Interviewer: The target is malonyl-CoA O-methyltransferase BioC: MLLSHDLPPSPWVARWSHLLAPGATVLDVACGAGRHMQWFAQRGHAATGVDRAPEAIASASRFGHAMLADIEDGPWPFAGQLFGAVVVTNYLWRARLPDIVAAVAPGGVLLYETFAAGNESVGKPSRPDFLLQPGELLAACAGLRVVAYEDGFLADPERFVQRIAAVRPPEGLARSPLRYPL

The starting nanobody, numbered sequentially along the chain, is: QVQLVETGGGLVQAGGSLRLSCVASGGISSILQMGWFRQAPGKERDFVAGINLKDDISYYQDSVKGRFTISRDNAKNTVYLQMNSLKPEDTAVYYCKAVPSTSGVVAPNKQVWGRGTLVTVSS

The two are predicted to dock like this:
Amino acid sequence: MLLSHDLPPSPWVARWSHLLAPGATVLDVACGAGRHMQWFAQRGHAATGVDRAPEAIASASRFGHAMLADIEDGPWPFAGQLFGAVVVTNYLWRARLPDIVAAVAPGGVLLYETFAAGNESVGKPSRPDFLLQPGELLAACAGLRVVAYEDGFLADPERFVQRIAAVRPPEGLARSPLRYPL
Amino acid sequence: QVQLVETGGGLVQAGGSLRLSCVASGGISSILQMGWFRQAPGKERDFVAGINLKDDISYYQDSVKGRFTISRDNAKNTVYLQMNSLKPEDTAVYYCKAVPSTSGVVAPNKQVWGRGTLVTVSS
Repeated sequence: MLLSHDLPPSPWVARWSHLLAPGATVLDVACGAGRHMQWFAQRGHAATGVDRAPEAIASASRFGHAMLADIEDGPWPFAGQLFGAVVVTNYLWRARLPDIVAAVAPGGVLLYETFAAGNESVGKPSRPDFLLQPGELLAACAGLRVVAYEDGFLADPERFVQRIAAVRPPEGLARSPLRYPL
Repeated sequence: QVQLVETGGGLVQAGGSLRLSCVASGGISSILQMGWFRQAPGKERDFVAGINLKDDISYYQDSVKGRFTISRDNAKNTVYLQMNSLKPEDTAVYYCKAVPSTSGVVAPNKQVWGRGTLVTVSS
């Protein structure tokens, strides 16, 4: 398996990336070697990544600001800071879901995809701690406008996933209803 | 507080060249990225070119690759956009953007835009 920044972006992230405002800042949570940071930087977005792995951060720093931190232990490193998009793939630490959602700026987007219950029947991760329960991302995003949500099975490779694209409405009054293209 | 001033816009014939400059001033700290966007009438602001100031890696919209070059002068906190082989569809207001690295994190409200410079390419 390729674990480098040369891996393509998640198809979910690419599919819904048009929801981002031009030049929007991006936080990539558990960014690894920076495949999403690179993909967004190539499209004019300033990317910030956070990961606990030093070798991943060494690679990711080529594509933006890459912070070495363990967000499962210690304070949330981005308190009081907001991003035009927050991107999370293949990562779940439930204690941090509120902080991750709160990091989405007004007018910003959350793109989140990870393994769901049932995945223990087809591979790893298999521990309940790493698997989203039915509806869990919907509940975590209760304060956001959900544009797209899937909770199901993908065959290639086989995996149970839950994934969401949700927006935080911009502040202020709008003269017309906001349009979120599908 | 960072301020961006674009210069170098103007009227040019198709096939011609222009060089845009963006000077960053004010309460400058380390800048992570700088780049150029453009907005044609009736369209959304669109990415043109960007540069990561840590390692000089640059990125280009496909339609400008090979014609436009982004570069920088660290001593002057200036980023340039050399635009060659200009086409009428390059007509737009060109905006400079800077992403300060203060605190190591960028919020949408901390990203800085210039006021823009008009480029008109006549056929």

Designer: All structures and effects on binding here are computed predictions, presumably reasonable guesses but not measurements.

Interviewer: If the binder carried lysine in place of Leu32, which packs from CDR1 against the target's Gly64, would predicted binding get stronger?

Designer: No, it would weaken sharply, with no reliable pose. Burying a charge against glycine's bare backbone is probably costly. The starting design stays our template, the best so far.

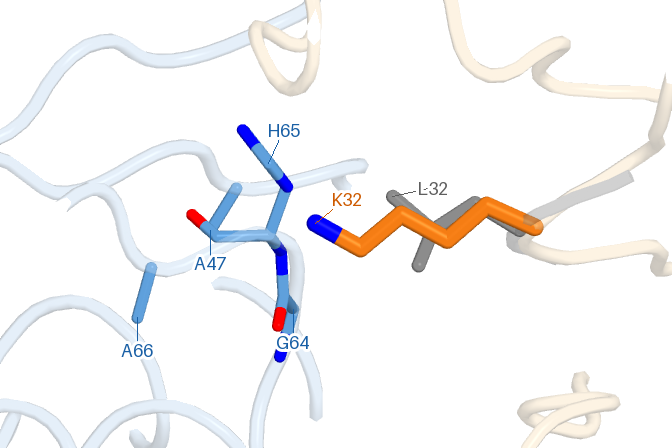
Lysine in place of Leu32 near target Gly64 and His65, with old side chains gray, new ones orange and target residues blue. Throughout, dashed lines are the polar contacts of just the one model drawn; only those that persist from model to model count as bonds in the text.

Interviewer: Judge aspartate in place of Tyr59, a CDR2 residue resting on the target's Ala41 and Gln42. Does modelled binding drop?

Designer: Yes, steeply, and the binder finds no dependable position. Short, charged aspartate presumably cannot cover that helix as a ring does.

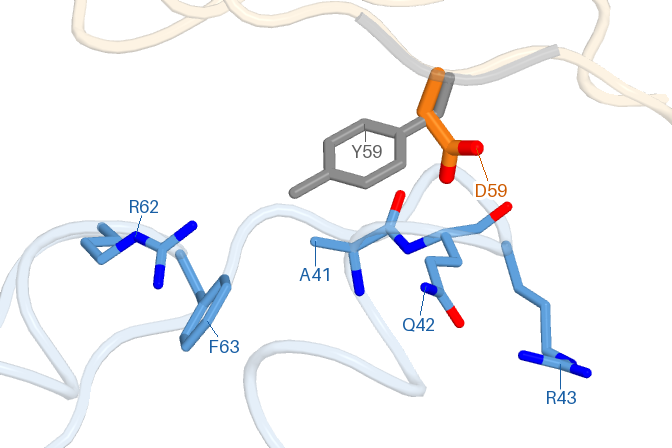
Aspartate in place of Tyr59, near target Ala41 and Gln42.

Interviewer: Any predicted penalty from histidine in place of Tyr59, together with leucine in place of CDR3's Gly104, which has no consistent target contact?

Designer: Yes, a heavy one, leaving the pose uncertain. A smaller ring may pack poorly, or the loop may need glycine's flexibility; this design cannot separate the two.

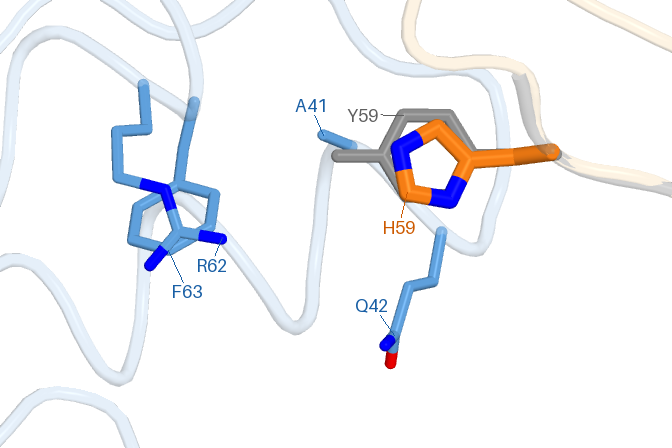
Histidine in place of Tyr59, near target Ala41 and Gln42.

Interviewer: Asn52 in CDR2 hydrogen-bonds to the backbone of the target's Arg62. Is leucine in its place predicted to strengthen or weaken binding?

Designer: To strengthen it greatly. Leucine packs against the target's Phe63, and the binder's Gln33 gains a hydrogen bond to the backbone of target His45. Covering an aromatic side chain seems worth more than the old polar contact. This becomes the template.

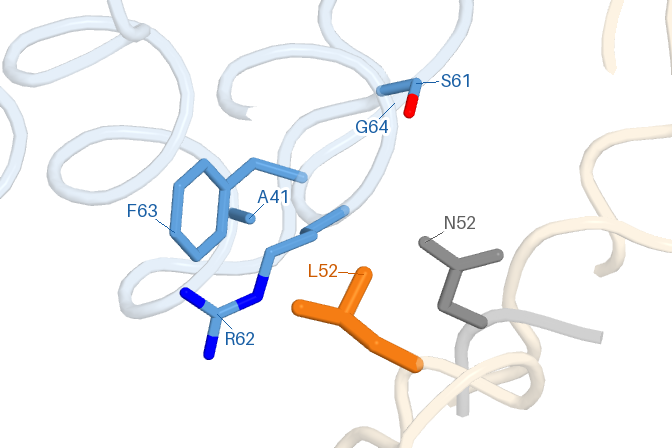
Leucine in place of Asn52, near target Arg62 and Phe63.

Interviewer: What happens to computed affinity with alanine in place of Leu52 and asparagine in place of Lys54, which hydrogen-bonds to the target's Ser61?

Designer: It falls a long way, and no convincing pose emerges. Both side chains shorten, plausibly putting their partners out of reach, but neither can be singled out here.

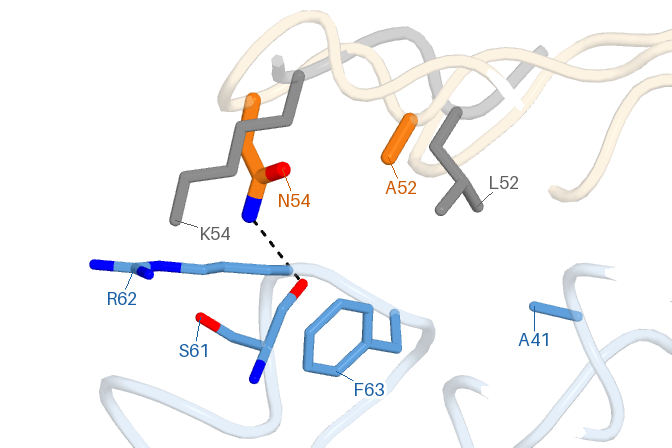
Alanine in place of Leu52 and asparagine in place of Lys54, near target Ser61 and Phe63.

Interviewer: With phenylalanine in place of Gln33, the CDR1 residue bonded to the target's His45 backbone, would predicted binding get stronger?

Designer: No, much weaker. The ring lies on target Gly44 and Ala46, but the binder shifts. Its Asp55 loses a salt bridge to target Arg62, and its Lys97 trades the backbone of target Gly44 for that of Gly23. The ring is probably too bulky here.

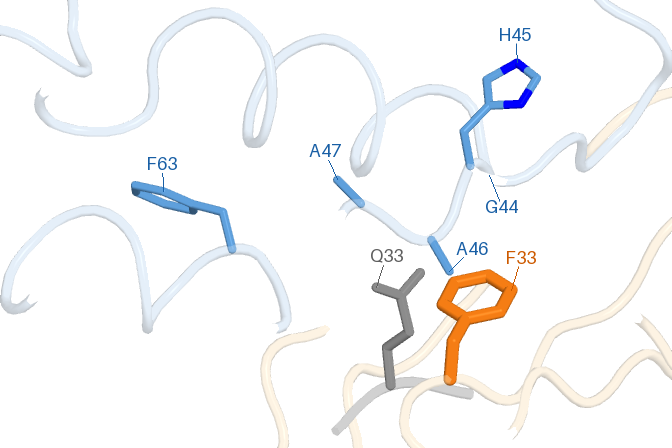
Phenylalanine in place of Gln33, near target Gly44, His45 and Ala46.

Interviewer: Judge lysine in place of Ile57, which grazes the target's Arg62 from CDR2. Does modelled binding drop?

Designer: Yes, severely. Lysine finds no lasting partner, the pose moves, and the binder's Gln33 and Asn109 lose hydrogen bonds to the target's backbone. Repulsion from the arginine is a plausible cause.

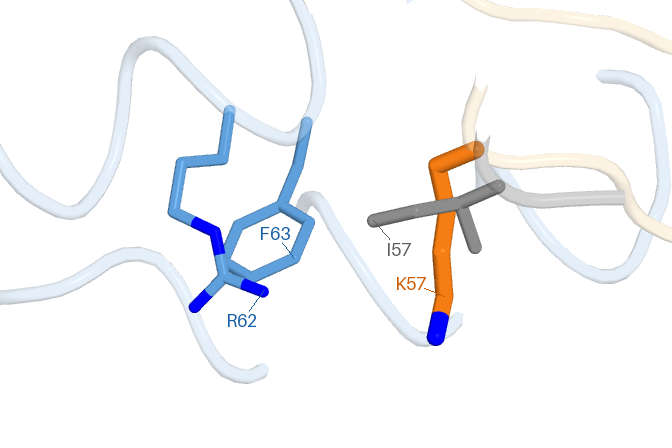
Lysine in place of Ile57, near target Arg62 and Phe63.

Interviewer: Any predicted penalty from histidine alone in place of Tyr59, over the target's Ala41 and Gln42?

Designer: Yes, a clear one. Histidine lies on target Gln42 and Arg43, leaving Ala41, and new packing elsewhere does not compensate. The spot seems to prefer a larger, less polar ring. We keep the template.

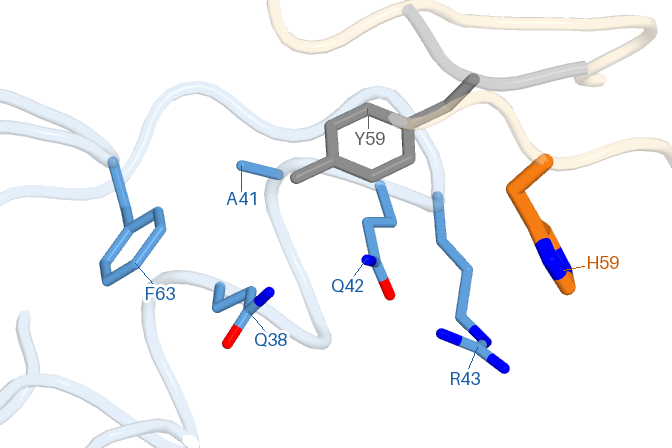
Histidine in place of Tyr59, near target Ala41, Gln42 and Arg43.

Interviewer: Gln111 in CDR3 hydrogen-bonds to the target's Gly23 backbone and leans on its Thr25. Is glutamate in its place predicted to strengthen or weaken binding?

Designer: To weaken it greatly, with no settled pose. Glutamate has nearly the same shape but cannot donate a hydrogen bond, and a backbone carbonyl would likely repel it.

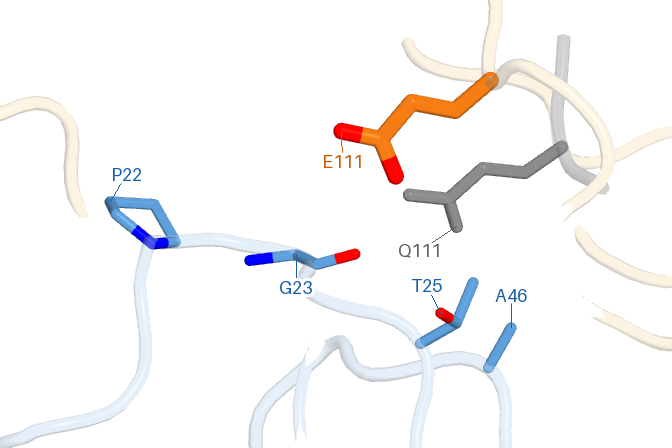
Glutamate in place of Gln111, near target Gly23 and Thr25.

Interviewer: In the template, Leu32 touches target Gly64 and His65, and Tyr59 touches target Ala41 and Gln42. What does phenylalanine in place of both do to computed affinity?

Designer: It plainly raises it. Phe32 packs on target Phe63 and Gly64, Phe59 keeps tyrosine's partners, and the binder's Phe37 picks up target Pro22. Greater hydrophobic coverage may explain it, though the credit belongs to the pair. Both mutations enter the template.

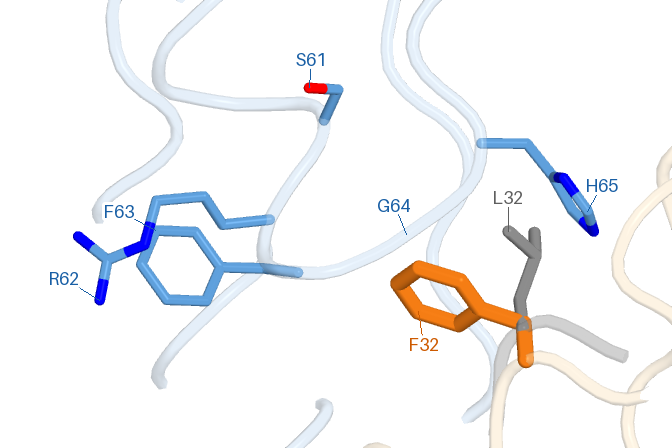
Phenylalanine in place of Leu32, near target Phe63, Gly64 and His65.

Interviewer: Asn109 in CDR3 lightly brushes the target's Thr25, Gln81, Leu82 and Phe83. With methionine in its place, would predicted binding get stronger?

Designer: No, it would weaken. Methionine packs against target His65 instead. Perhaps a small polar residue suits this loop better, but the contacts don't settle it.

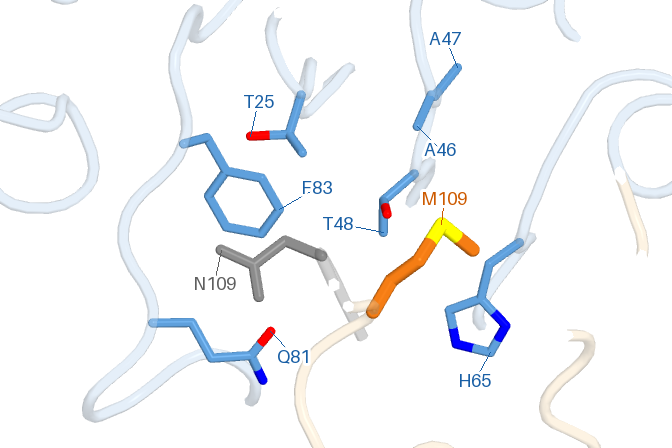
Methionine in place of Asn109, near target Thr25, His65 and Phe83.

Interviewer: Judge threonine in place of Gln111, the partner of target Gly23 and Thr25. Does modelled binding drop?

Designer: Yes, it drops. Threonine only skims Thr25, and the bond to Gly23 is gone. With the glutamate result, this suggests the position needs both reach and a hydrogen-bond donor.

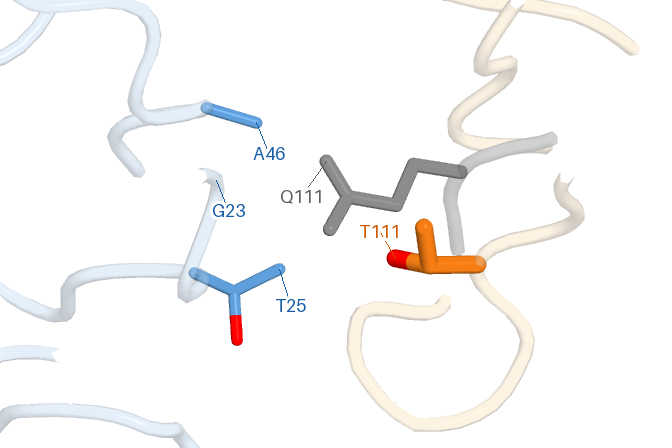
Threonine in place of Gln111, near target Gly23 and Thr25.

Interviewer: Any predicted penalty from threonine in place of Lys97, which hydrogen-bonds from CDR3 to the backbone of target Gly23 and Gly44?

Designer: Yes, a large one. Threonine makes no stable contact, the pose shifts, and the binder's Gln111 also lets go of Gly23. Lysine's long reach and charged tip probably anchor the binder to both target loops.

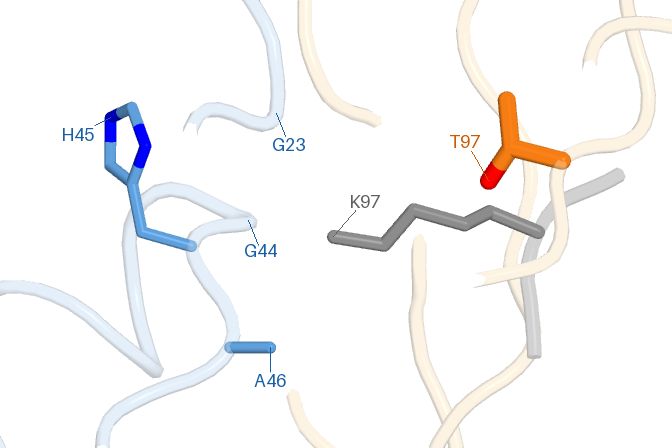
Threonine in place of Lys97, near target Gly23 and Gly44.

Interviewer: Is alanine alone in place of Leu52, which sits on the target's Phe63, predicted to strengthen or weaken binding?

Designer: To weaken it greatly. Alanine leaves Phe63 and just grazes target Arg62, while the binder's Gln33 and Phe37 each lose a contact. Being nonpolar is apparently not enough without leucine's bulk.

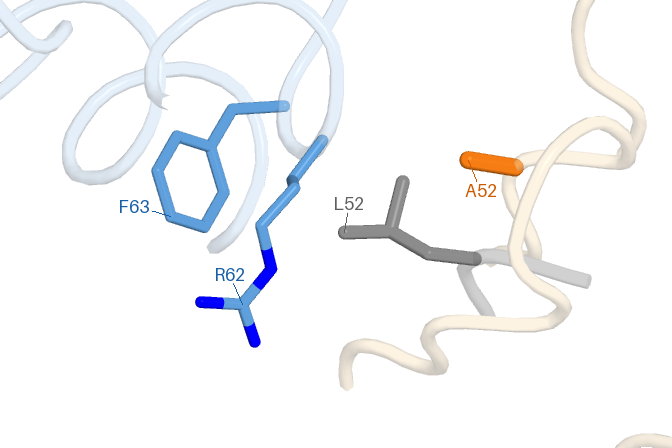
Alanine in place of Leu52, near target Arg62 and Phe63.

Interviewer: Pro100 in CDR3 hydrogen-bonds through its backbone to the target's His65. What does alanine in its place do to computed affinity?

Designer: It lowers it. That contact disappears, the binder moves, and its Gln111 loses the bond to target Gly23. Alanine has the same backbone carbonyl, so proline's rigidity is probably what holds the loop in position.

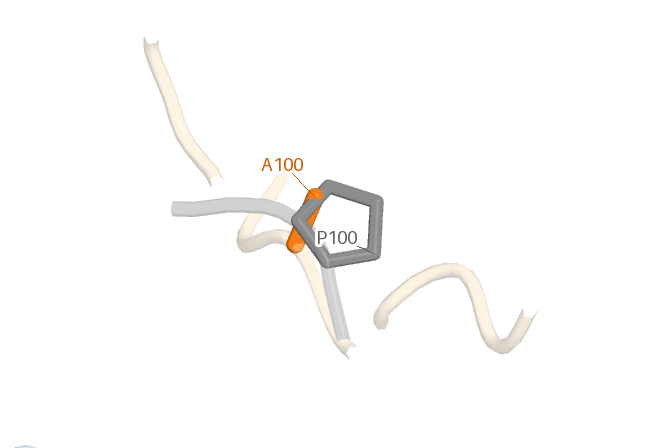
Alanine in place of Pro100, with the earlier binder overlaid on the new pose.

Interviewer: With threonine in place of Ile57, at the fringe of the target's Arg62, would predicted binding get stronger?

Designer: Yes, clearly. Threonine still only brushes Arg62, so its own contacts don't explain the gain. The binder's Lys54 gains a bond to the backbone of target Ser61, its Leu52 reaches target Gly64, and its Gln33 swaps target His45 for Ala46, though its Phe32 leaves target Phe63. A smaller, neutral residue may let CDR2 settle. This becomes the template.

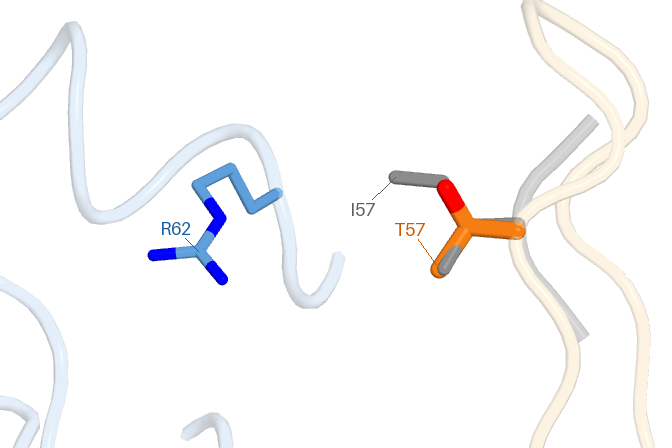
Threonine in place of Ile57, near target Arg62.

Interviewer: Phe32 now rests on target Gly64 and His65, and Phe59 on target Ala41, Gln42 and Phe63. Judge leucine in place of Phe32 with tyrosine in place of Phe59. Does modelled binding drop?

Designer: Yes, sharply. Leu32 hardly reaches His65, Tyr59 lacks the Phe63 contact, and the binder's Leu52 comes off Gly64. This supports the phenylalanine pair again, without showing which matters more.

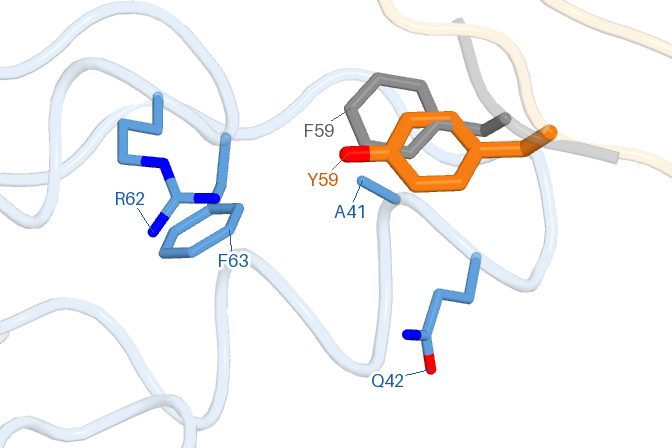
Tyrosine in place of Phe59, near target Ala41, Gln42 and Phe63.

Interviewer: Which design is best overall?

Designer: The one carrying Phe32, Leu52, Thr57 and Phe59, with a confidently modelled interface and far better predicted binding than the start: QVQLVETGGGLVQAGGSLRLSCVASGGISSIFQMGWFRQAPGKERDFVAGILLKDDTSFYQDSVKGRFTISRDNAKNTVYLQMNSLKPEDTAVYYCKAVPSTSGVVAPNKQVWGRGTLVTVSS

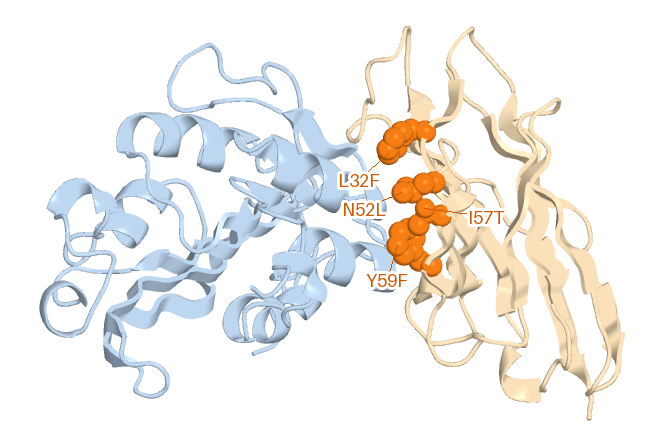
The final complex, target pale blue and binder pale orange, with side chains that differ from the start as orange spheres.

Interviewer: What does this target want from a binder?

Designer: The predictions favor substantial hydrophobic side chains over the target's Ala41, Gln42 and Phe63 through His65: leucine at binder position 52 and phenylalanines at 32 and 59. The framework's Phe37 and Phe47 cover the target around Pro22 and Gly44, and the binder's Pro108 meets target Thr25 and Phe83, though those three are untested.

They also favor long hydrogen-bond donors that reach the target's backbone, namely the binder's Lys97 to Gly23 and Gly44, and its Gln111 to Gly23. Elsewhere on the binder they prefer proline at 100, asparagine over methionine at 109, and small, neutral threonine at 57.

They argue against lysine at 32 or 57, acids at 59 or 111, a bulky ring at 33, and shorter side chains at 52, 97 or 111.